Side-chain substitutions in a minibinder against a Bacteroidota response regulator

The target is a response regulator from Bacteroidota, possibly just one domain of the full protein.

Target sequence: MYRNTTAAKTLNCITDIKLIMDKNRIVLLADDDEDDRFIFQEALADVDPSVVFFSSNNGCEALERLGTRGFSPDIIFMDINMPVMNGIECLKKIKESKNYNKIPVIMYSTSGNDDARQECINLGANGFIQKPFSMMKMRDEIKNAMDSLSE

Its site spans several helices, an exposed strand surface and the adjoining loops, mixing hydrophobic and charged side chains. The starting design was a 66-residue minibinder with two helices.

Starting sequence: DEDEREELEDMLRFLEEAQRQARKWLARMEKRGKGSSSRRYKSIKKMYQRLDQMIAKIEEALEEMQ

Predicted structure:
Amino acid sequence: MYRNTTAAKTLNCITDIKLIMDKNRIVLLADDDEDDRFIFQEALADVDPSVVFFSSNNGCEALERLGTRGFSPDIIFMDINMPVMNGIECLKKIKESKNYNKIPVIMYSTSGNDDARQECINLGANGFIQKPFSMMKMRDEIKNAMDSLSE
Amino acid sequence: DEDEREELEDMLRFLEEAQRQARKWLARMEKRGKGSSSRRYKSIKKMYQRLDQMIAKIEEALEEMQ
């Protein structure tokens, strides 16, 4: 008789959910503006409707999520100007961490300031998006970032 | 066994939060009149339902561990 104990069923559930989650990209957005989060999620759904989306209000909240057991986003979009811990501080902590430094981080800012962009690159950011004026351009920028994960 | 329970509980918490964010977005679109018929609405609704299915599966597994 095959063994179908509670322990075996639990391992199967964990395995099944992990397989489902592996087929879906997990995206974390850190941005304190509810309207920006709404617009981002809308554009993301156009790019890849299968993405599992999480958001955080600031850098501290983002780091707390990353420290939570079992949470491993495939990519992080990080607004620079946030209260409590801004995006540059958060980027530095992520890239200094052995646990998180390989997760791609795309900085996401209203300012395209060269100094801020260069600082993010020096700290290990994997990209920098200036927040665009239109949904079409927003989708294009997100698509480019998401397509780079396939490589 | 206790590590497996903690892993399921961590997964549940993450999926429930993702579902809450999807629900907030869906509710906002529903208030925009015909927003609920949009392609974006349908896409996020589908993700919401998929999250709901995964959550139910985890809840069932946790109940069986009691």
């Amino acid at each position: 008789m095959y063994r179908n104990t509670t322990a075996a069923k639990t391992l199967n559930c964990i395995t099944d959910i992990k397989l489902i989650m592996d087929k879906n990209r997990i995206v974390l957005l850190a941005d304190d503006d509810e309207d920006d989060r709404f617009i981002f999620q809308e554009a993301l759904a156009d790019v890849d409707p299968s993405v599992v989306f999480f958001s955080s209000n600031n850098g501290c909240e983002a780091l707390e999520r990353l420290g939570t057991r079992g949470f491993s986003p495939d990519i992080i979009f990080m607004d620079i100007n946030m209260p409590v811990m801004n995006g540059i501080e958060c980027l530095k902590k992520i890239k200094e961490s052995k646990n998180y430094n390989k997760i791609p981080v795309i900085m996401y800012s209203t300012s395209g300031n060269d100094d801020a962009r260069q600082e993010c690159i020096n700290l290990g950011a994997n990209g920098f998006i200036q927040k665009p004026f239109s949904m079409m351009k927003m989708r294009d920028e997100i698509k480019n970032a998401m397509d780079s994960l396939s490589e | 066994d206790e590590d497996e329970r903690e892993e399921l509980e961590d997964m549940l918490r993450f999926l429930e939060e993702a579902q809450r964010q999807a629900r907030k977005w869906l509710a906002r679109m529903e208030k925009r009149g015909k927003g609920s018929s949009s392609r974006r609405y349908k896409s996020i609704k589908k993700m919401y339902q998929r999250l709901d299915q995964m959550i139910a599966k985890i809840e069932e597994a946790l109940e069986e561990m009691q």

All structures and binding effects here were predicted by computation, and none is an experimental finding. Each variant was made from the best design so far, the current lead, and compared with it.

1. Glu17→Trp weakened the modelled interaction. In the first binder helix, Glu17 had formed a salt bridge with target Arg65. Tryptophan removed that charge and added considerable bulk, either of which could have hurt. The variant could not be placed reliably on the target, so its contacts were unknown, and the starting design remained the lead.

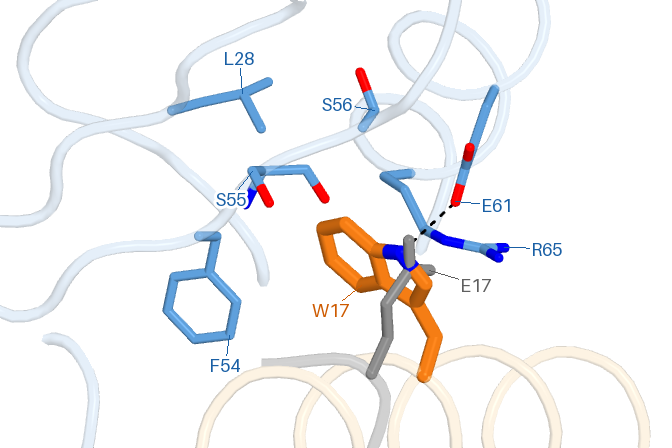
Glu17→Trp near target Phe54 and Arg65, with the old side chain gray, the new one orange and target residues blue. Throughout, dashed lines are the polar contacts of just the one model drawn; a bond that most other predictions lack is treated as absent in the text.

2. With Met47→Gly, predicted binding was weaker. This methionine in the second helix had rested against target Ser50, Val51 and Val52. Glycine offers no side chain for packing and tends to destabilize helices. Both were plausible causes, but the bound arrangement was too uncertain to interpret, and Met47 stayed.

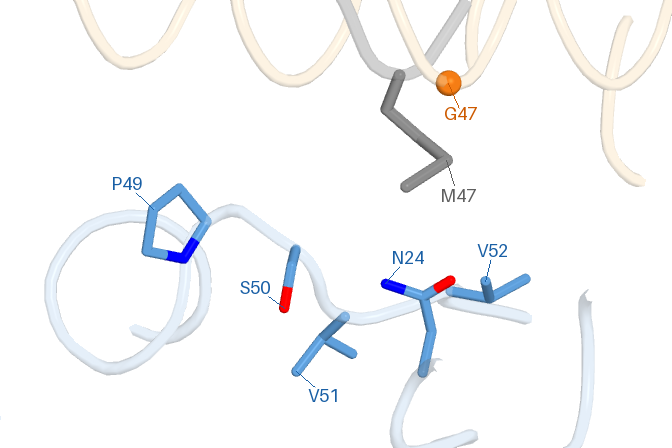
Met47→Gly beside target Ser50, Val51 and Val52.

3. Ile44→Arg made the modelled interaction much stronger. Isoleucine, on the second helix, had only packed against target Ala45. Arginine kept that contact and hydrogen-bonded to the backbone of target Pro49 and Val51, suggesting that its length and hydrogen-bond donors suited the exposed carbonyls there. Elsewhere, target Val52 traded its contact with binder Met47 for one with Phe14, and binder Arg32 gained a salt bridge to target Glu42. This variant became the current lead.

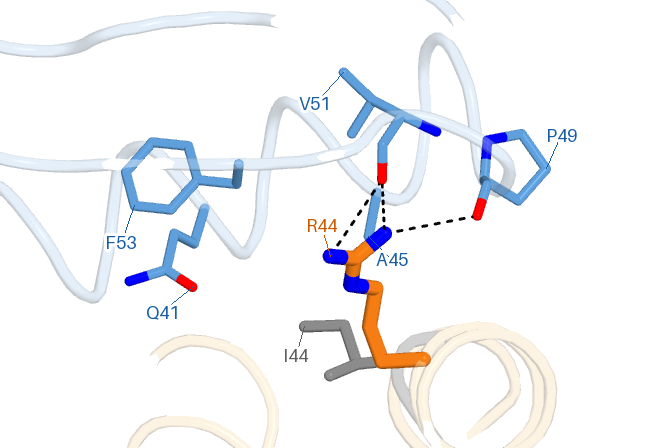
Ile44→Arg with target Ala45, Pro49 and Val51.

4. Trp25→Phe strengthened predicted binding. From the first helix, tryptophan had packed against target Phe38, Gln41 and Glu42 and hydrogen-bonded to the Phe38 backbone. Phenylalanine gave up the hydrogen bond but covered the same residues, while binder Arg20 came close to the like-charged target Arg65. The smaller ring may have fitted better, although the contacts alone did not explain the gain. The current lead now carried Trp25→Phe/Ile44→Arg.

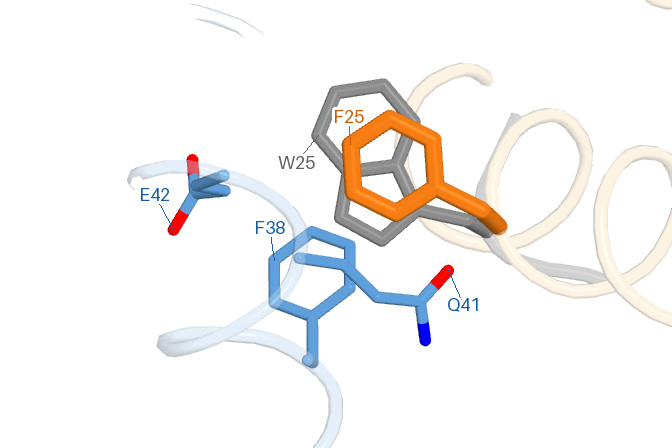
Trp25→Phe against target Phe38, Gln41 and Glu42.

5. The Met54→Val variant had a weaker modelled interaction. Methionine had extended from the second helix to target Ile17 and Ile20, whereas valine only grazed them. Binder Phe14 also lost contact with target Met21 and Val52. Valine was probably too short to fill this hydrophobic patch, and it was not kept.

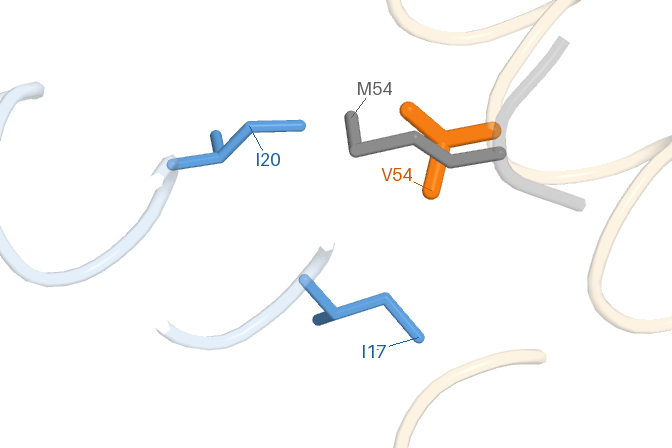
Met54→Val opposite target Ile17 and Ile20.

6. Arg50→Met left predicted binding about the same. Arginine, in the second helix, had only brushed target Ile20 and Asn24. Methionine packed against Ile20, and binder Met47 regained target Val52, while binder Arg28 lost its packing on target Asp35. The extra hydrophobic contact brought no evident net benefit, so the current lead stood.

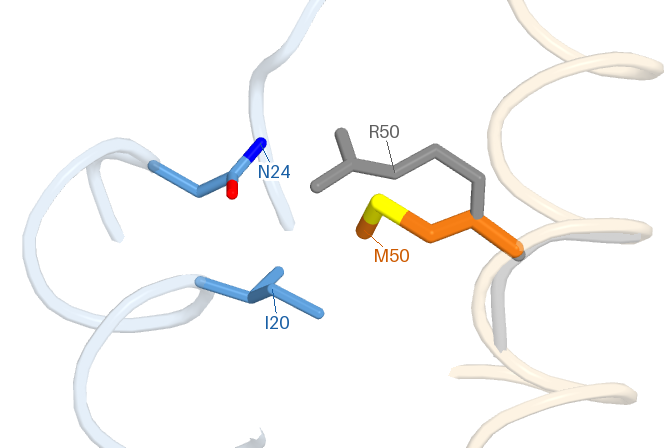
Arg50→Met near target Ile20 and Asn24.

7. After Glu6→Asp, the modelled interaction was essentially unchanged. Glu6, early in the first helix, had formed a salt bridge with target Arg69, which the shorter aspartate hardly reached. That peripheral pair appeared dispensable, perhaps because binder Asp10 also engaged Arg69. The substitution was not carried forward.

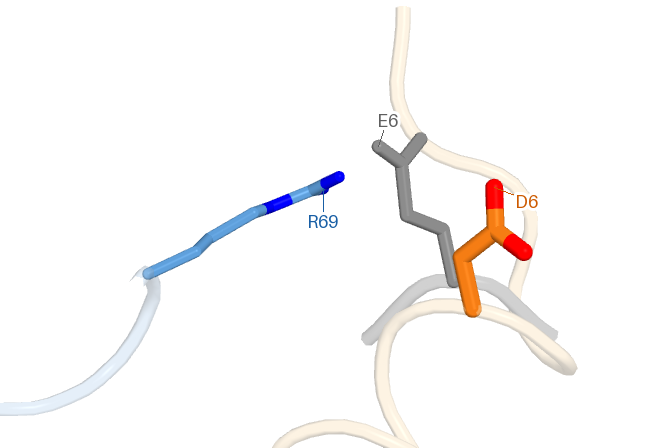
Glu6→Asp beside target Arg69.

8. Arg28→Leu made little difference to predicted binding. Late in the first helix, arginine had packed on target Asp35 and Phe38 and formed a salt bridge with Asp35. Leucine lay against target Glu34 and Phe38 instead. Binder Arg32 switched its salt bridge from Glu42 to Asp35, and binder Lys34 paired with Glu42 and packed on Phe38. These neighbors may have compensated for the missing charge. The lead kept Arg28.

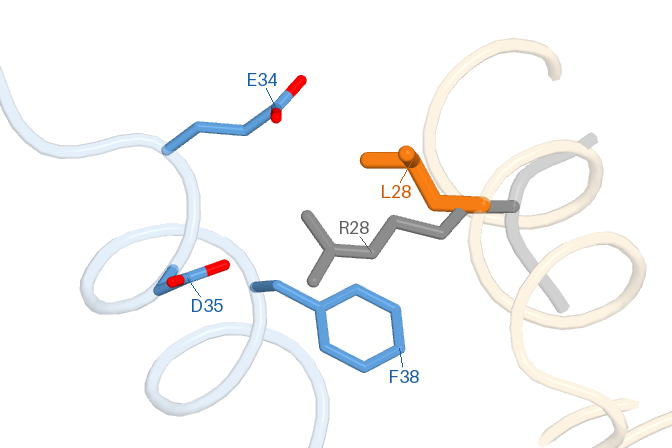
Arg28→Leu with target Glu34, Asp35 and Phe38.

9. Glu4→Lys gave a modelled interaction similar to the current lead's and was not adopted. Both side chains, near the binder's N-terminus, packed against target Ile14. The contact probably relied on the hydrocarbon portion they share, which would explain why reversing the charge mattered so little.

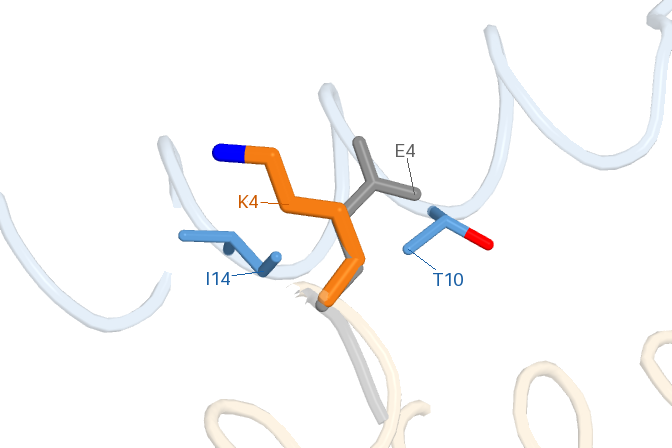
Glu4→Lys near target Thr10 and Ile14.

10. With Met47→Ser, predicted binding became much weaker. Serine replaced methionine's packing on target Ser50 with a hydrogen bond to the backbone of target Pro49. Meanwhile, binder Arg44 lost both its own bond to Pro49 and its packing on target Ala45. Taken with the glycine result, this suggested that position 47 needed a substantial side chain, possibly to help seat Arg44. Methionine was retained.

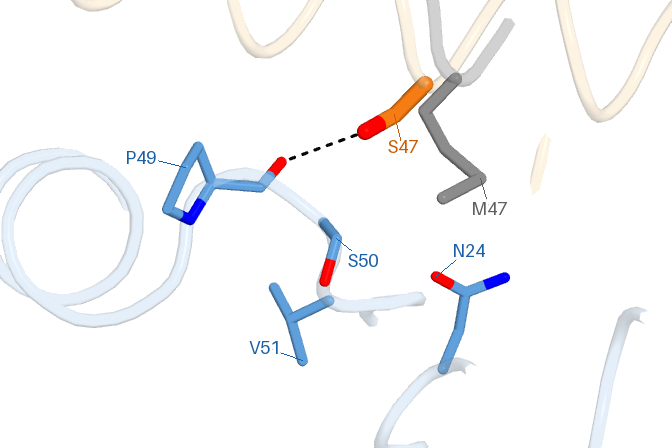
Met47→Ser next to target Pro49 and Ser50.

11. Phe14→Val made the modelled interaction weaker. Phenylalanine, in the middle of the first helix, had contacted a hydrophobic cluster of target Met21, Ile26, Val52, Phe54 and Phe71. Valine reached only Phe54 and probably left much of that cluster uncovered. The current lead kept its ring.

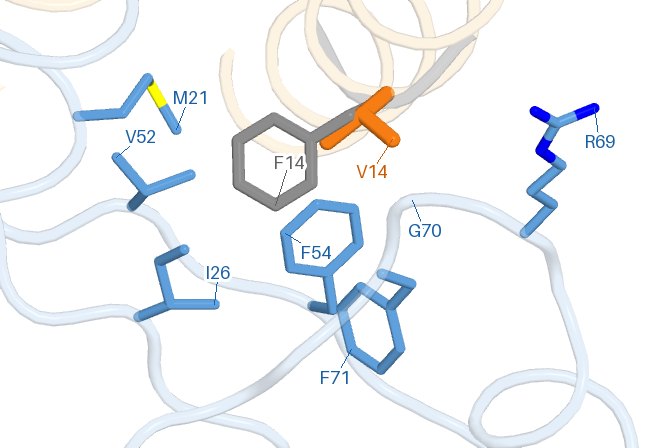
Phe14→Val among target Met21, Ile26, Val52, Phe54 and Phe71.

12. For Arg13→Val, predicted binding held roughly steady. This first-helix arginine had packed on target Thr68 and hydrogen-bonded to the backbone of target Arg69, while valine made no persistent contact. Those loop contacts apparently contributed little, and the lead did not change.

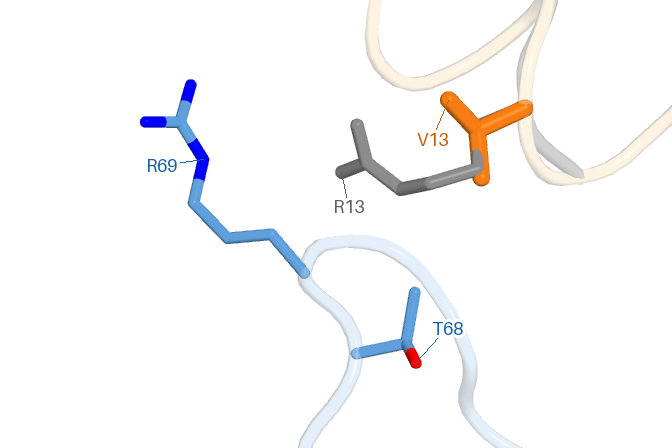
Arg13→Val by target Thr68 and Arg69.

13. Arg13→Lys also left the modelled interaction about level. Lysine preserved the positive charge but, like valine, failed to maintain arginine's contacts with target Thr68 and Arg69. Neither the charge nor the backbone bond seemed necessary here, though with nothing gained, Arg13 stayed.

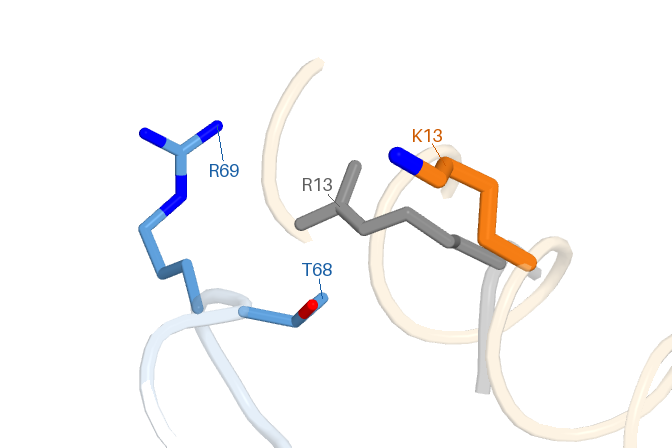
Arg13→Lys by target Thr68 and Arg69.

14. Glu64→Gln had no appreciable effect on predicted binding. Near the end of the second helix, glutamate had formed a salt bridge with target Lys9. Neutral glutamine only skimmed Lys9 and target Thr6. Ion pairs exposed to water often add little, which may have applied here. The lead retained Glu64.

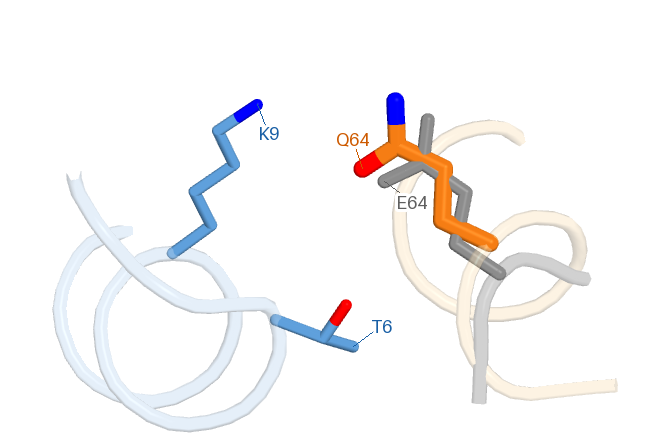
Glu64→Gln near target Thr6 and Lys9.

15. With Glu64→Asp, the modelled interaction again stayed much the same. Aspartate kept the charge but lost the salt bridge to target Lys9, making only slight contact with target Thr6. Two different substitutions had now removed this pair without evident cost, and neither was carried forward.

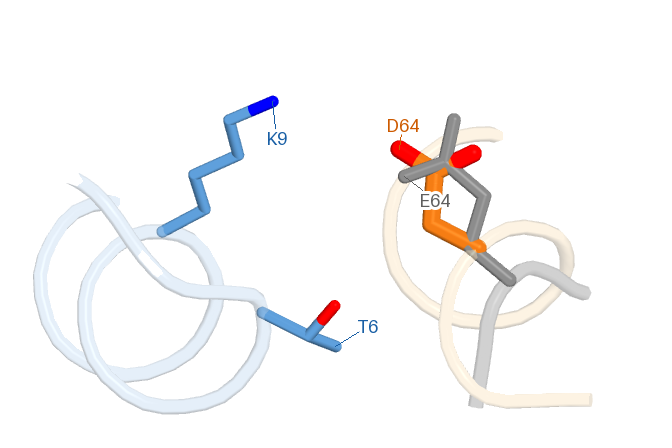
Glu64→Asp near target Thr6 and Lys9.

16. The Met54→Leu variant roughly matched the current lead in predicted binding. Leucine still packed against target Ile20, although it lost methionine's contact with target Ile17. Since valine had only grazed both and fared worse, enough reach to pack on Ile20 may have been the requirement. The lead kept methionine.

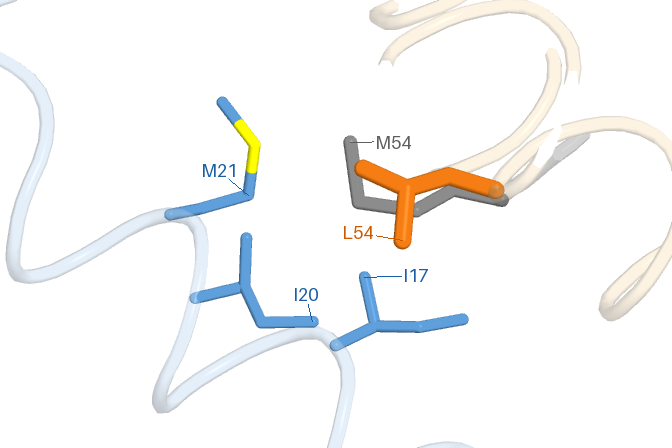
Met54→Leu facing target Ile17, Ile20 and Met21.

17. Glu7→Asp led to a weaker modelled interaction. From the first helix, glutamate had formed a salt bridge with target Lys18, but the shorter aspartate paired with target Arg69 instead. Arg69 already had acidic partners in binder Glu6 and Asp10, so the exchange may have been a poor one. Glu7 was retained.

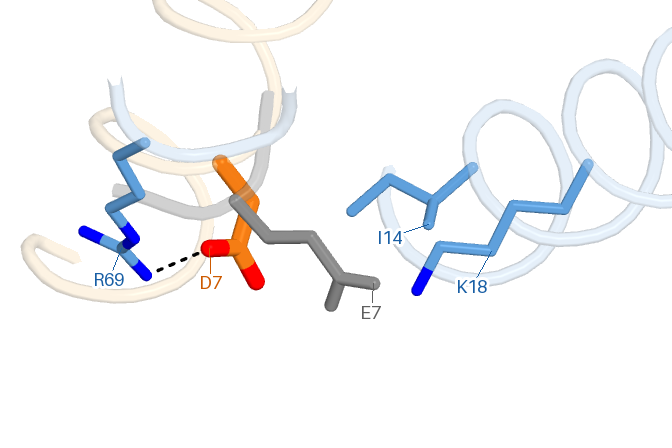
Glu7→Asp with target Ile14, Lys18 and Arg69.

18. After Phe25→Leu, predicted binding was much weaker. Leucine still packed on target Gln41 and Glu42 but lost Phe38, as did binder Met29. Binder Lys24 gained contact with Phe38, and binder Gln21 made a backbone hydrogen bond with Gln41, evidently without compensating. Both tryptophan and phenylalanine had reached Phe38, suggesting that an aromatic face mattered here. The substitution was dropped.

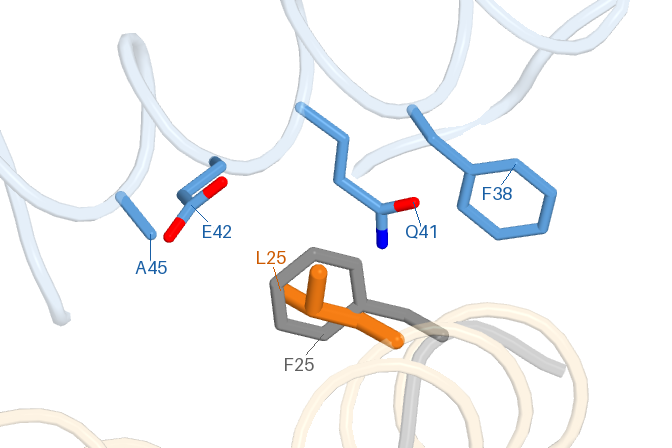
Phe25→Leu beside target Phe38, Gln41, Glu42 and Ala45.

The best design overall was variant 4, Trp25→Phe/Ile44→Arg. Its predicted binding was much stronger than the starting design's, and its interface was modelled with confidence.

Final sequence: DEDEREELEDMLRFLEEAQRQARKFLARMEKRGKGSSSRRYKSRKKMYQRLDQMIAKIEEALEEMQ

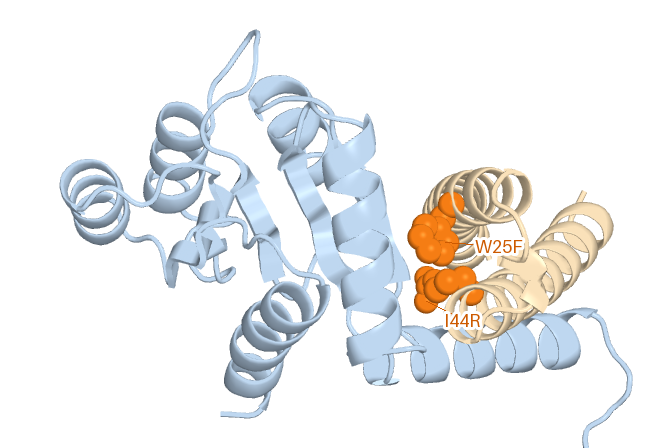
The final complex, with the target pale blue, the binder pale orange and the substituted side chains Phe25 and Arg44 as orange spheres.

For this target, the predictions favored well-fitted hydrophobic side chains supported by a few specific polar contacts. On the first binder helix, that meant a large ring at position 14 for the cluster around target Phe54, and an aromatic at 25 against target Phe38, with phenylalanine preferred to tryptophan. On the second, it meant arginine at 44 to reach the backbone of target Pro49 and Val51, methionine at 47 beside target Ser50, and methionine or leucine at 54 against target Ile20. Glutamate was favored at 7, opposite target Lys18, and less certainly at 17, opposite target Arg65, where only tryptophan was tried.

Binder positions 4, 6, 13, 28, 50 and 64 tolerated the single substitutions tested, so a visible salt bridge or hydrogen bond did not by itself mark a position as important. The predictions argued against valine at 14 or 54, leucine at 25, glycine or serine at 47, aspartate at 7 and tryptophan at 17.